# Shaping a minibinder for BamE

BamE is part of the machinery that assembles outer membrane proteins in Pseudomonadota. The site considered here consists of several β-strands, a loop joining two of them, and the tail of the chain.

Target sequence: MAALKPGIGGDEIRSRFGPPASEWHNEDGTVTWEYPQGPEGLQCHMLTLNAVRVLTRVEQVLAEPYFARIEKGWTHDRVRRLLGRPRTAVFFPLKREEVWDWRIESSHPGTQVLFNVHFDEAGAVTGTSRSEQSPGG

The binder is a helical miniprotein of 69 residues.

Starting design: QRYASYFDFLYKPIYDELEEAVARLRAAGLSREERRRRLREFYEELMASLPRRYERRFRRLLERFLARV

Predicted complex (target, then binder):
């Protein structure tokens, strides 16, 4: 996946990797396709194609430069567009808080890390956090 | 902010949700049997958004709150 080079056509991408999980039509006429490794996967690639369906950009979005872009007040849709589908979306009804998480790369063998995005009742980002856990648990 | 585990991340918010639910149920003029039934229903709702294994991992906490609801 990450070895894809700009210049490949969209039909070849779909033939090799299947349909994208999501497709966004950008204001500049380009299209972005989401290719996650799955709910428990560590990577999600965003592939941007130009108006003639030729690949121009490949981004692994589950990485620190992308996490750092998130600001208070961002909507569900904006976060979803940036990072792709979350692994889990937990809701705390009485606190009126929702938290999305993604599994992300860890520098420690045997340790898994979750990146969390917190939303208030209005669906606006209030902050981020991280959780560590051992495999299996 | 960092948490030592996803369980640790979940623990305080879940504890707080159960504590608030108990307070509301006790104030509602319901029988103890009805309060216990509704607390179990709330717990099921709370767990529905989580991986299935956390229902078991928080069950002892639920029992502590059921004893005093």
């Amino acid at each position: 996946m990450a070895a894809l080079k700009p210049g490949i056509g969209g039909d070849e991408i779909r033939s090799r990797f299947g349909p994208p999980a999501s497709e966004w039509h950008n204001e500049d006429g380009t299209v972005t396709w989401e290719y996650p490794q799955g709910p428990e996967g560590l990577q999600c690639h965003m592939l941007t194609l130009n108006a003639v369906r030729v690949l121009t950009r490949v981004e692994q979005v589950l990485a620190e430069p992308y996490f750092a872009r998130i600001e208070k007040g961002w909507t569900h849709d904006r976060v979803r567009r940036l990072l792709g589908r979350p692994r889990t979306a937990v809701f705390f009804p009485l606190k009126r808080e929702e938290v999305w998480d993604w599994r992300i790369e860890s520098s420690h063998p045997g340790t898994q890390v979750l990146f969390n995005v917190h939303f208030d009742e209005a669906g606006a980002v209030t902050g981020t956090s991280r959780s560590e856990q051992s495999p299996g648990g | 902010q960092r948490y030592a585990s996803y369980f640790d991340f979940l623990y305080k918010p879940i504890y707080d949700e159960l504590e608030e639910a108990v307070a509301r149920l006790r104030a509602a003029g319901l029988s103890r049997e009805e309060r216990r039934r509704r607390l179990r229903e709330f717990y099921e709702e709370l767990m529905a958004s989580l991986p299935r294994r956390y229902e078991r991992r928080f069950r002892r906490l639920l029992e502590r709150f059921l004893a005093r609801v």

All structures here are predicted, and each verdict on binding is computed from them rather than measured. Each candidate is made from, and compared with, the best design so far, called the template. Target residues are always marked as BamE's or the target's; all others belong to the binder.

## Helix 1 and the N-terminal loop

### Candidate 1: What do P13->R and L18->F, both in helix 1, do together?

Result: The pair brings a predicted gain and becomes the template. P13 rests against target F92. Arginine keeps that contact, reaches target K95 despite their shared positive charge, and forms a salt bridge with target E97. Position 18 makes no steady contact with BamE as either residue.

Elsewhere, Y3 meets target S131 and F9 meets target F92, while S49 loses its hydrogen bond to the backbone of target F91. The salt bridge and the removal of a proline from a helix are plausible benefits, but neither change is tested alone.

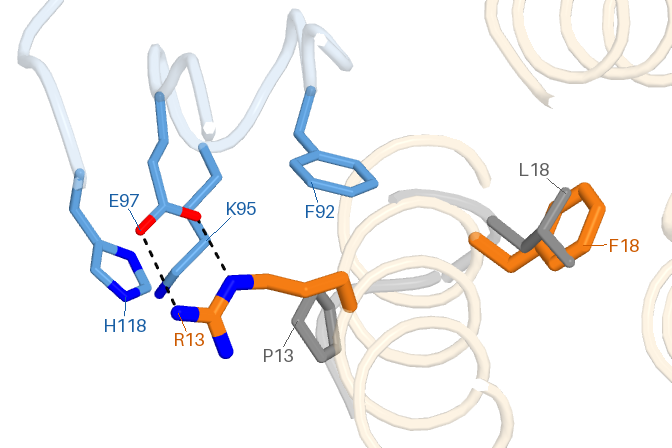
P13->R and L18->F with target F92, K95, E97 and H118; old side chains are gray, new ones orange and target residues blue. Only one of the repeated predictions is pictured each time, with dashes for its possible hydrogen bonds; the text follows the consensus of the predictions, so the two can differ.

### Candidate 2: How does Q1->W fare at the start of the chain?

Result: It is predicted to be tolerated, with no advantage, so the template keeps Q1. Both residues form a backbone-to-backbone hydrogen bond with target R130, which needs no particular side chain. Tryptophan also leans on target S129, to no evident benefit.

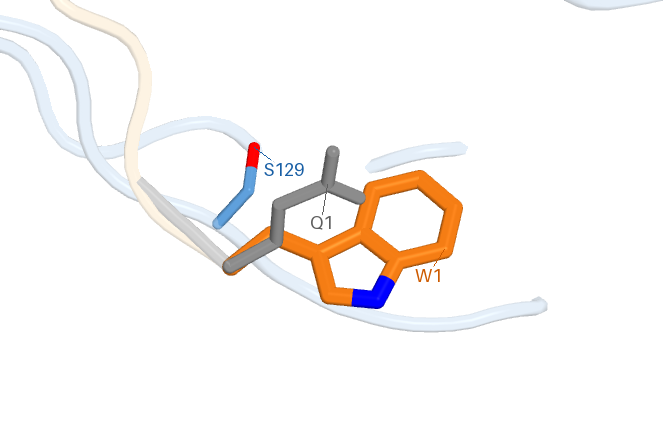
Q1->W with target S129.

### Candidate 3: What follows from F9->D in helix 1?

Result: This candidate comes out behind in the prediction, and F9 stays. The phenylalanine ring lies against target F92, V99 and H118, whereas aspartate touches and hydrogen-bonds to target S131. The binder shifts, and Q1 and Y3 lose their backbone bonds to target R130. New contacts, including a hydrogen bond from R13 to target S131, do not make up the difference. A small charged group probably covers this largely nonpolar patch poorly.

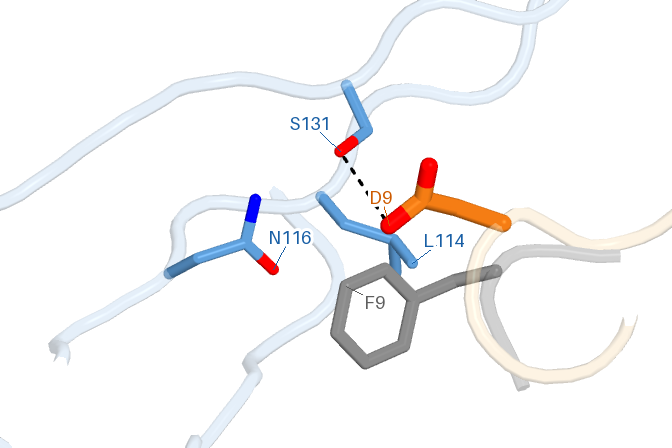
F9->D with target L114, N116 and S131, the old binder superimposed on the new pose.

### Candidate 4: What is the effect of E17->G, farther along helix 1?

Result: The predicted loss is large, and the change is dropped. E17 lies along target F92, P93 and L94 and hydrogen-bonds to the backbone of target L94 and K95. Glycine has no side chain to do either job and also tends to loosen helices. The model cannot place this binder reliably.

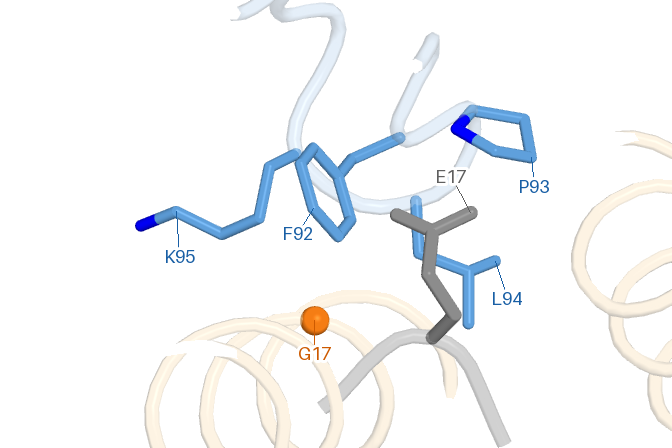
E17->G with target F92, P93, L94 and K95.

### Candidate 5: How does E17->S compare with the template?

Result: Serine is computed to be strongly unfavorable, so E17 remains. No dependable binding arrangement emerges. A hydroxyl can form hydrogen bonds, but this one is probably too close to its own helix to reach the target loop as glutamate does.

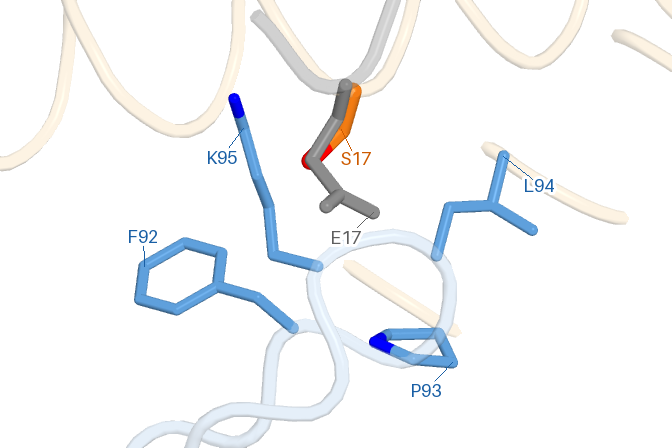
E17->S with target F92, P93, L94 and K95.

### Candidate 6: What happens with E17->D?

Result: By the model, this candidate is far less likely to bind, and it is set aside. Its position on BamE is uncertain. Aspartate keeps glutamate's charge but is one methylene shorter, which suggests that a carboxylate here also needs the reach to meet the backbone of target L94 and K95.

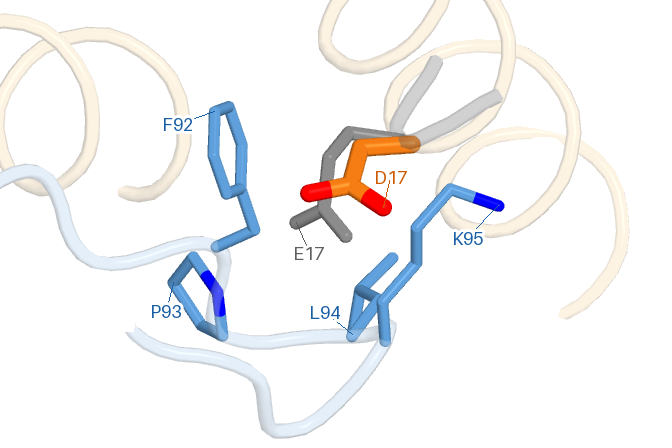
E17->D with target F92, P93, L94 and K95.

### Candidate 7: What do S5->D and Y6->R do where the N-terminal loop enters helix 1?

Result: Together they give a predicted loss, and neither is kept. S5 grazes target S131 and E132, and Y6 rests on target L114; neither replacement holds a steady contact. The binder moves, bringing F9 onto target L114 and S131 but breaking the backbone bonds from Q1 and Y3 to target R130. Losing the ring beside a hydrophobic leucine may matter, though the two changes cannot be separated.

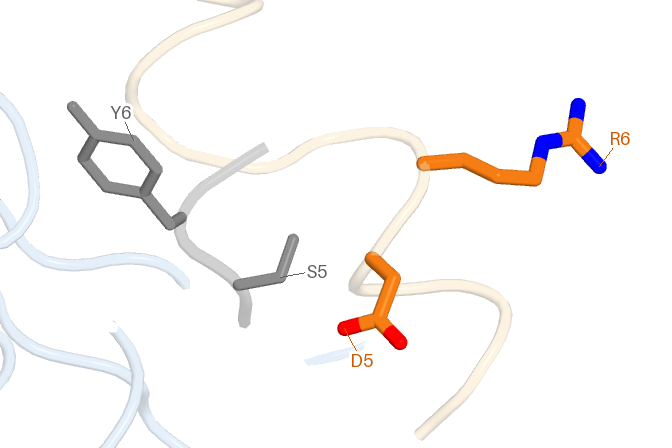
S5->D and Y6->R, the old binder superimposed on the new pose, with no target residue near enough to draw.

### Candidate 8: How does the model respond to A4->R in the N-terminal loop?

Result: The prediction is essentially unchanged, and the template retains A4. Alanine and arginine both only brush target E132, and the new positive charge forms no salt bridge with it. F9 loses contact with target F92, and R13's charge is no longer close to that of target K95, with no net effect.

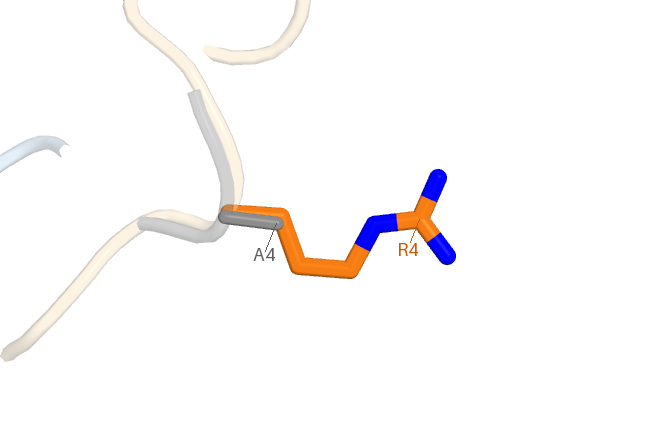
A4->R, with no target residue near enough to draw.

## The helices beside BamE's loop and strands

### Candidate 9: What comes of combining E17->M and A21->Y in helix 1?

Result: The combination is predicted to be highly damaging and is not carried forward. Methionine lies against target F92, P93, L94 and K95 but cannot reproduce glutamate's hydrogen bonds. Tyrosine settles on target L94, which alanine scarcely reaches, while Y3 loses a backbone bond to target E132. Added packing seems a poor substitute for the polar contacts, although either change could contribute.

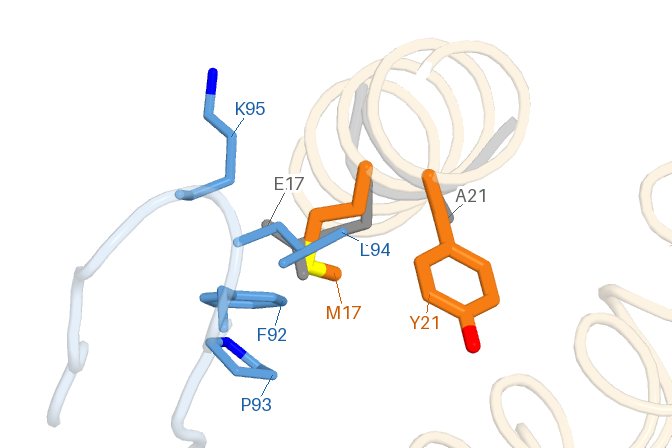
E17->M and A21->Y with target F92, P93, L94 and K95.

### Candidate 10: What does F42->Y do in helix 2?

Result: It falls far behind in the prediction, so F42 stays. Both rings sit against target P93 and L94. Y3 gains a contact with target S129 and F9 loses one with target F92, but these small differences do not explain the outcome. One possibility is that the added hydroxyl is costly to bury.

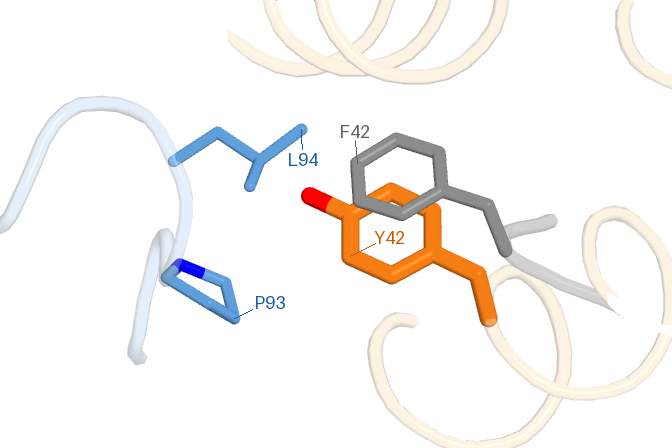
F42->Y with target P93 and L94.

### Candidate 11: How do I14->L in helix 1 and L46->M in helix 2 fare?

Result: The pair is computed to be neutral, leaving the template as it is. Position 14 skims target F92 either way. L46 lightly touches target F91 and P93, while methionine presses more fully on target F92 and P93. That closer contact brings no overall advantage in this pairing.

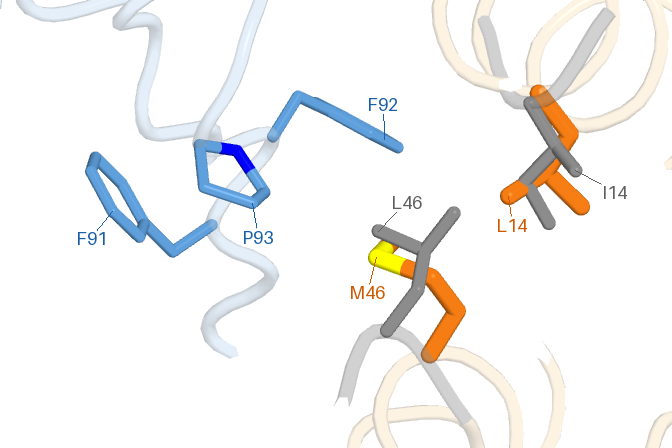
I14->L and L46->M with target F91, F92 and P93.

### Candidate 12: What is the effect of Y6->I in helix 1?

Result: A large predicted loss means that Y6 is retained. Tyrosine rests on target L114, and with isoleucine the model finds no convincing placement for the binder. Hydrophobicity alone therefore seems insufficient. Together with candidate 7, this suggests a preference for tyrosine's long, flat shape.

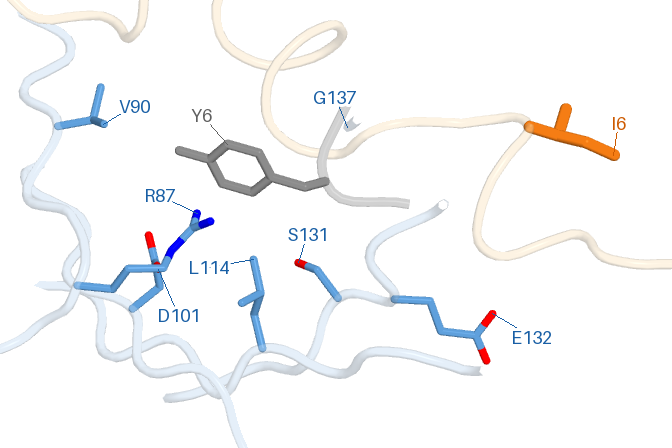
Y6->I with target R87, V90, D101, L114, S131, E132 and G137, the variant superimposed on the earlier design's pose.

### Candidate 13: What follows from I14->V in helix 1?

Result: Valine is predicted to be advantageous and enters the template. Like isoleucine, it only grazes target F92, so its own contact does not explain the gain. Elsewhere, Y3 meets target S129, E45 meets target P93 and S49 meets target V90. Packing is lost between F9 and target F92, R13 and target E97, and P51 and target T88, although R13's salt bridge survives. A smaller side chain may let the helices settle a little differently.

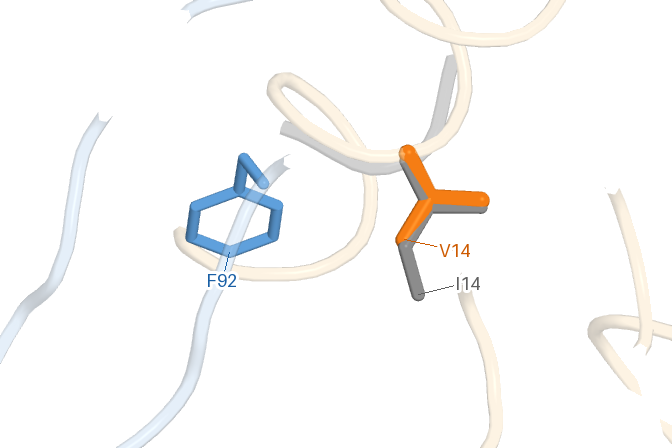
I14->V with target F92.

### Candidate 14: How does L10->R in helix 1 compare with the template?

Result: It is computed to be very unfavorable, and L10 remains. Leucine hardly touches target F92. Arginine reaches target V90 and forms a salt bridge with target D101, but also approaches the positive target R87. The binder shifts, and its N-terminal loop loses contacts with target S129 and R130. Repulsion and displacement plausibly outweigh the new salt bridge.

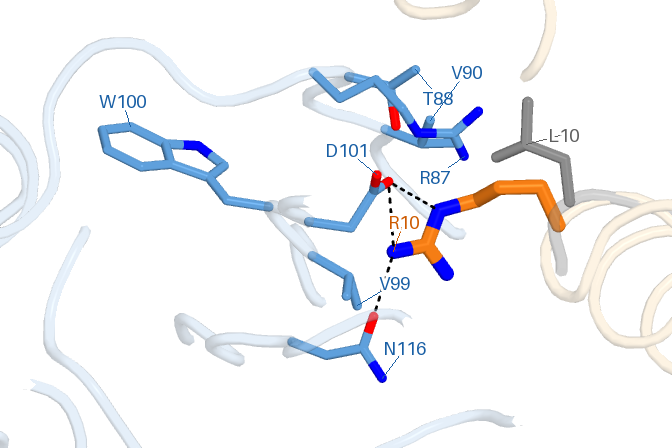
L10->R with target R87, T88, V90, V99, W100, D101 and N116, the old binder superimposed on the new pose.

### Candidate 15: What do R13->L in helix 1 and E45->Q in helix 2 do together?

Result: The model rates this candidate less likely to bind, and both changes are dropped. Leucine still covers target F92 but gives up arginine's contact with target K95 and its salt bridge with target E97. Glutamine only brushes target P93, where E45 sits firmly. The outcome fits a useful role for the salt bridge without isolating it.

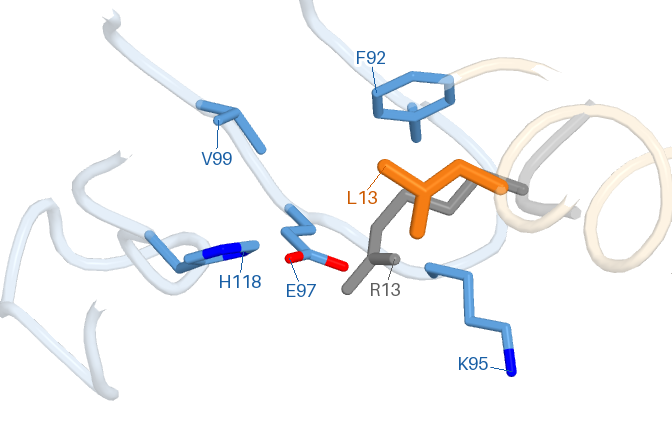
R13->L with target F92, K95, E97, V99 and H118.

## Along BamE's exposed backbone

### Candidate 16: What happens with R2->Y in the N-terminal loop?

Result: It comes out ahead in the prediction and becomes the template. R2 lies against target R130. Tyrosine keeps that contact and also touches and hydrogen-bonds to target E132, while Y6 gains a contact with target Q133. A neutral ring is probably a better neighbor for the target's arginine than another positive side chain, and its hydroxyl suits the nearby glutamate.

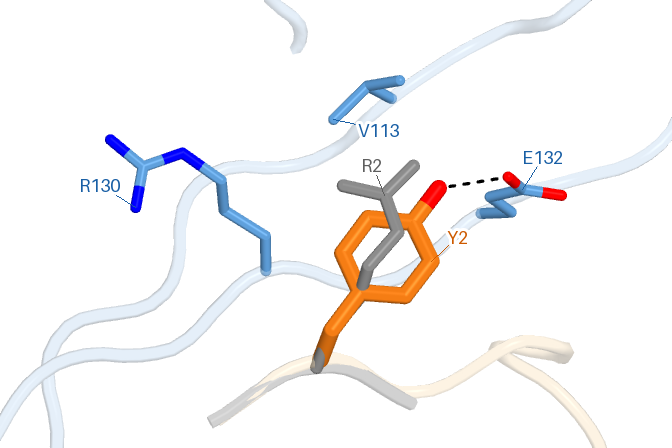
R2->Y with target V113, R130 and E132.

### Candidate 17: What does S49->M do at the end of helix 2?

Result: The change is predicted to be severely damaging, so S49 stays. Serine touches target V90 and hydrogen-bonds to the backbone of target F91. Methionine merely leans on target F91, while L50 loses contact with target F92 and Y6 with target Q133. This spot appears to suit a small polar group that can approach the strand closely.

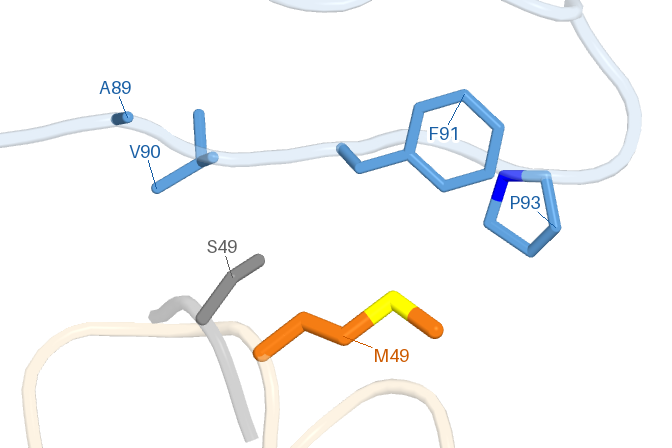
S49->M with target A89, V90, F91 and P93.

### Candidate 18: How does E17->M fare on its own in helix 1?

Result: It produces a large predicted loss, and the template keeps E17. The model gives no trustworthy arrangement of the complex. Methionine has length but lacks the carboxylate that bonds to the backbone of target L94 and K95. Taken with glycine, serine and aspartate, it suggests that this position needs both.

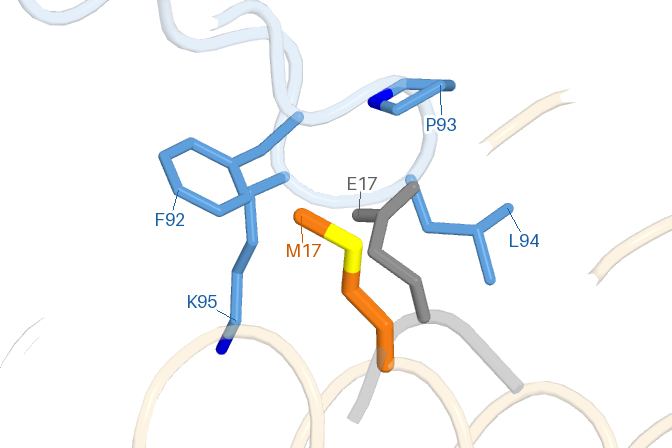
E17->M with target F92, P93, L94 and K95.

## The whole interface

The best design carries R2->Y, P13->R, I14->V and L18->F. It comes out far ahead of the starting design in the prediction, and its interface is modelled with confidence.

Final design: QYYASYFDFLYKRVYDEFEEAVARLRAAGLSREERRRRLREFYEELMASLPRRYERRFRRLLERFLARV

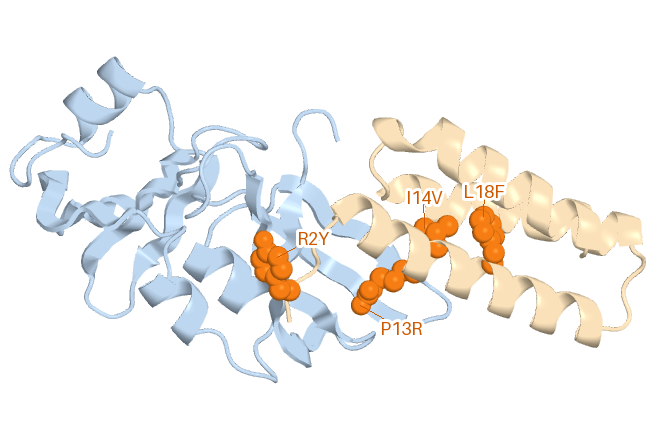
The final complex, with BamE pale blue, the binder pale orange and side chains that differ from the start as orange spheres.

At BamE's loop, the predictions most clearly favor glutamate at binder position 17, bonded to the backbone of target L94 and K95. Nearby, they favor phenylalanine at 42 against target P93 and L94, and a small hydrogen-bonding serine at 49 beside target F91. Arginine at 13, paired with target E97, also appears favored, though it is only tested alongside other changes. Valine is preferred to isoleucine at 14.

Across the strands, the predictions favor aromatic side chains: Y2 against target R130 and E132, Y6 on target L114, and F9 on target V99 and H118. The binder's N-terminal backbone pairs with that of target R130 and E132, while the side chains at 1 and 4 tolerate the replacements tried. R53 and Y54 in helix 3 contact the target's tail at G136 and G137, but their importance is untested.

The predictions argue against shortening E17 or removing its carboxylate, stripping the rings from 6 or 9, adding a hydroxyl at 42, and placing methionine at 49 or arginine at 10. They favor new contacts that leave the binder seated and its N-terminal backbone pairing intact.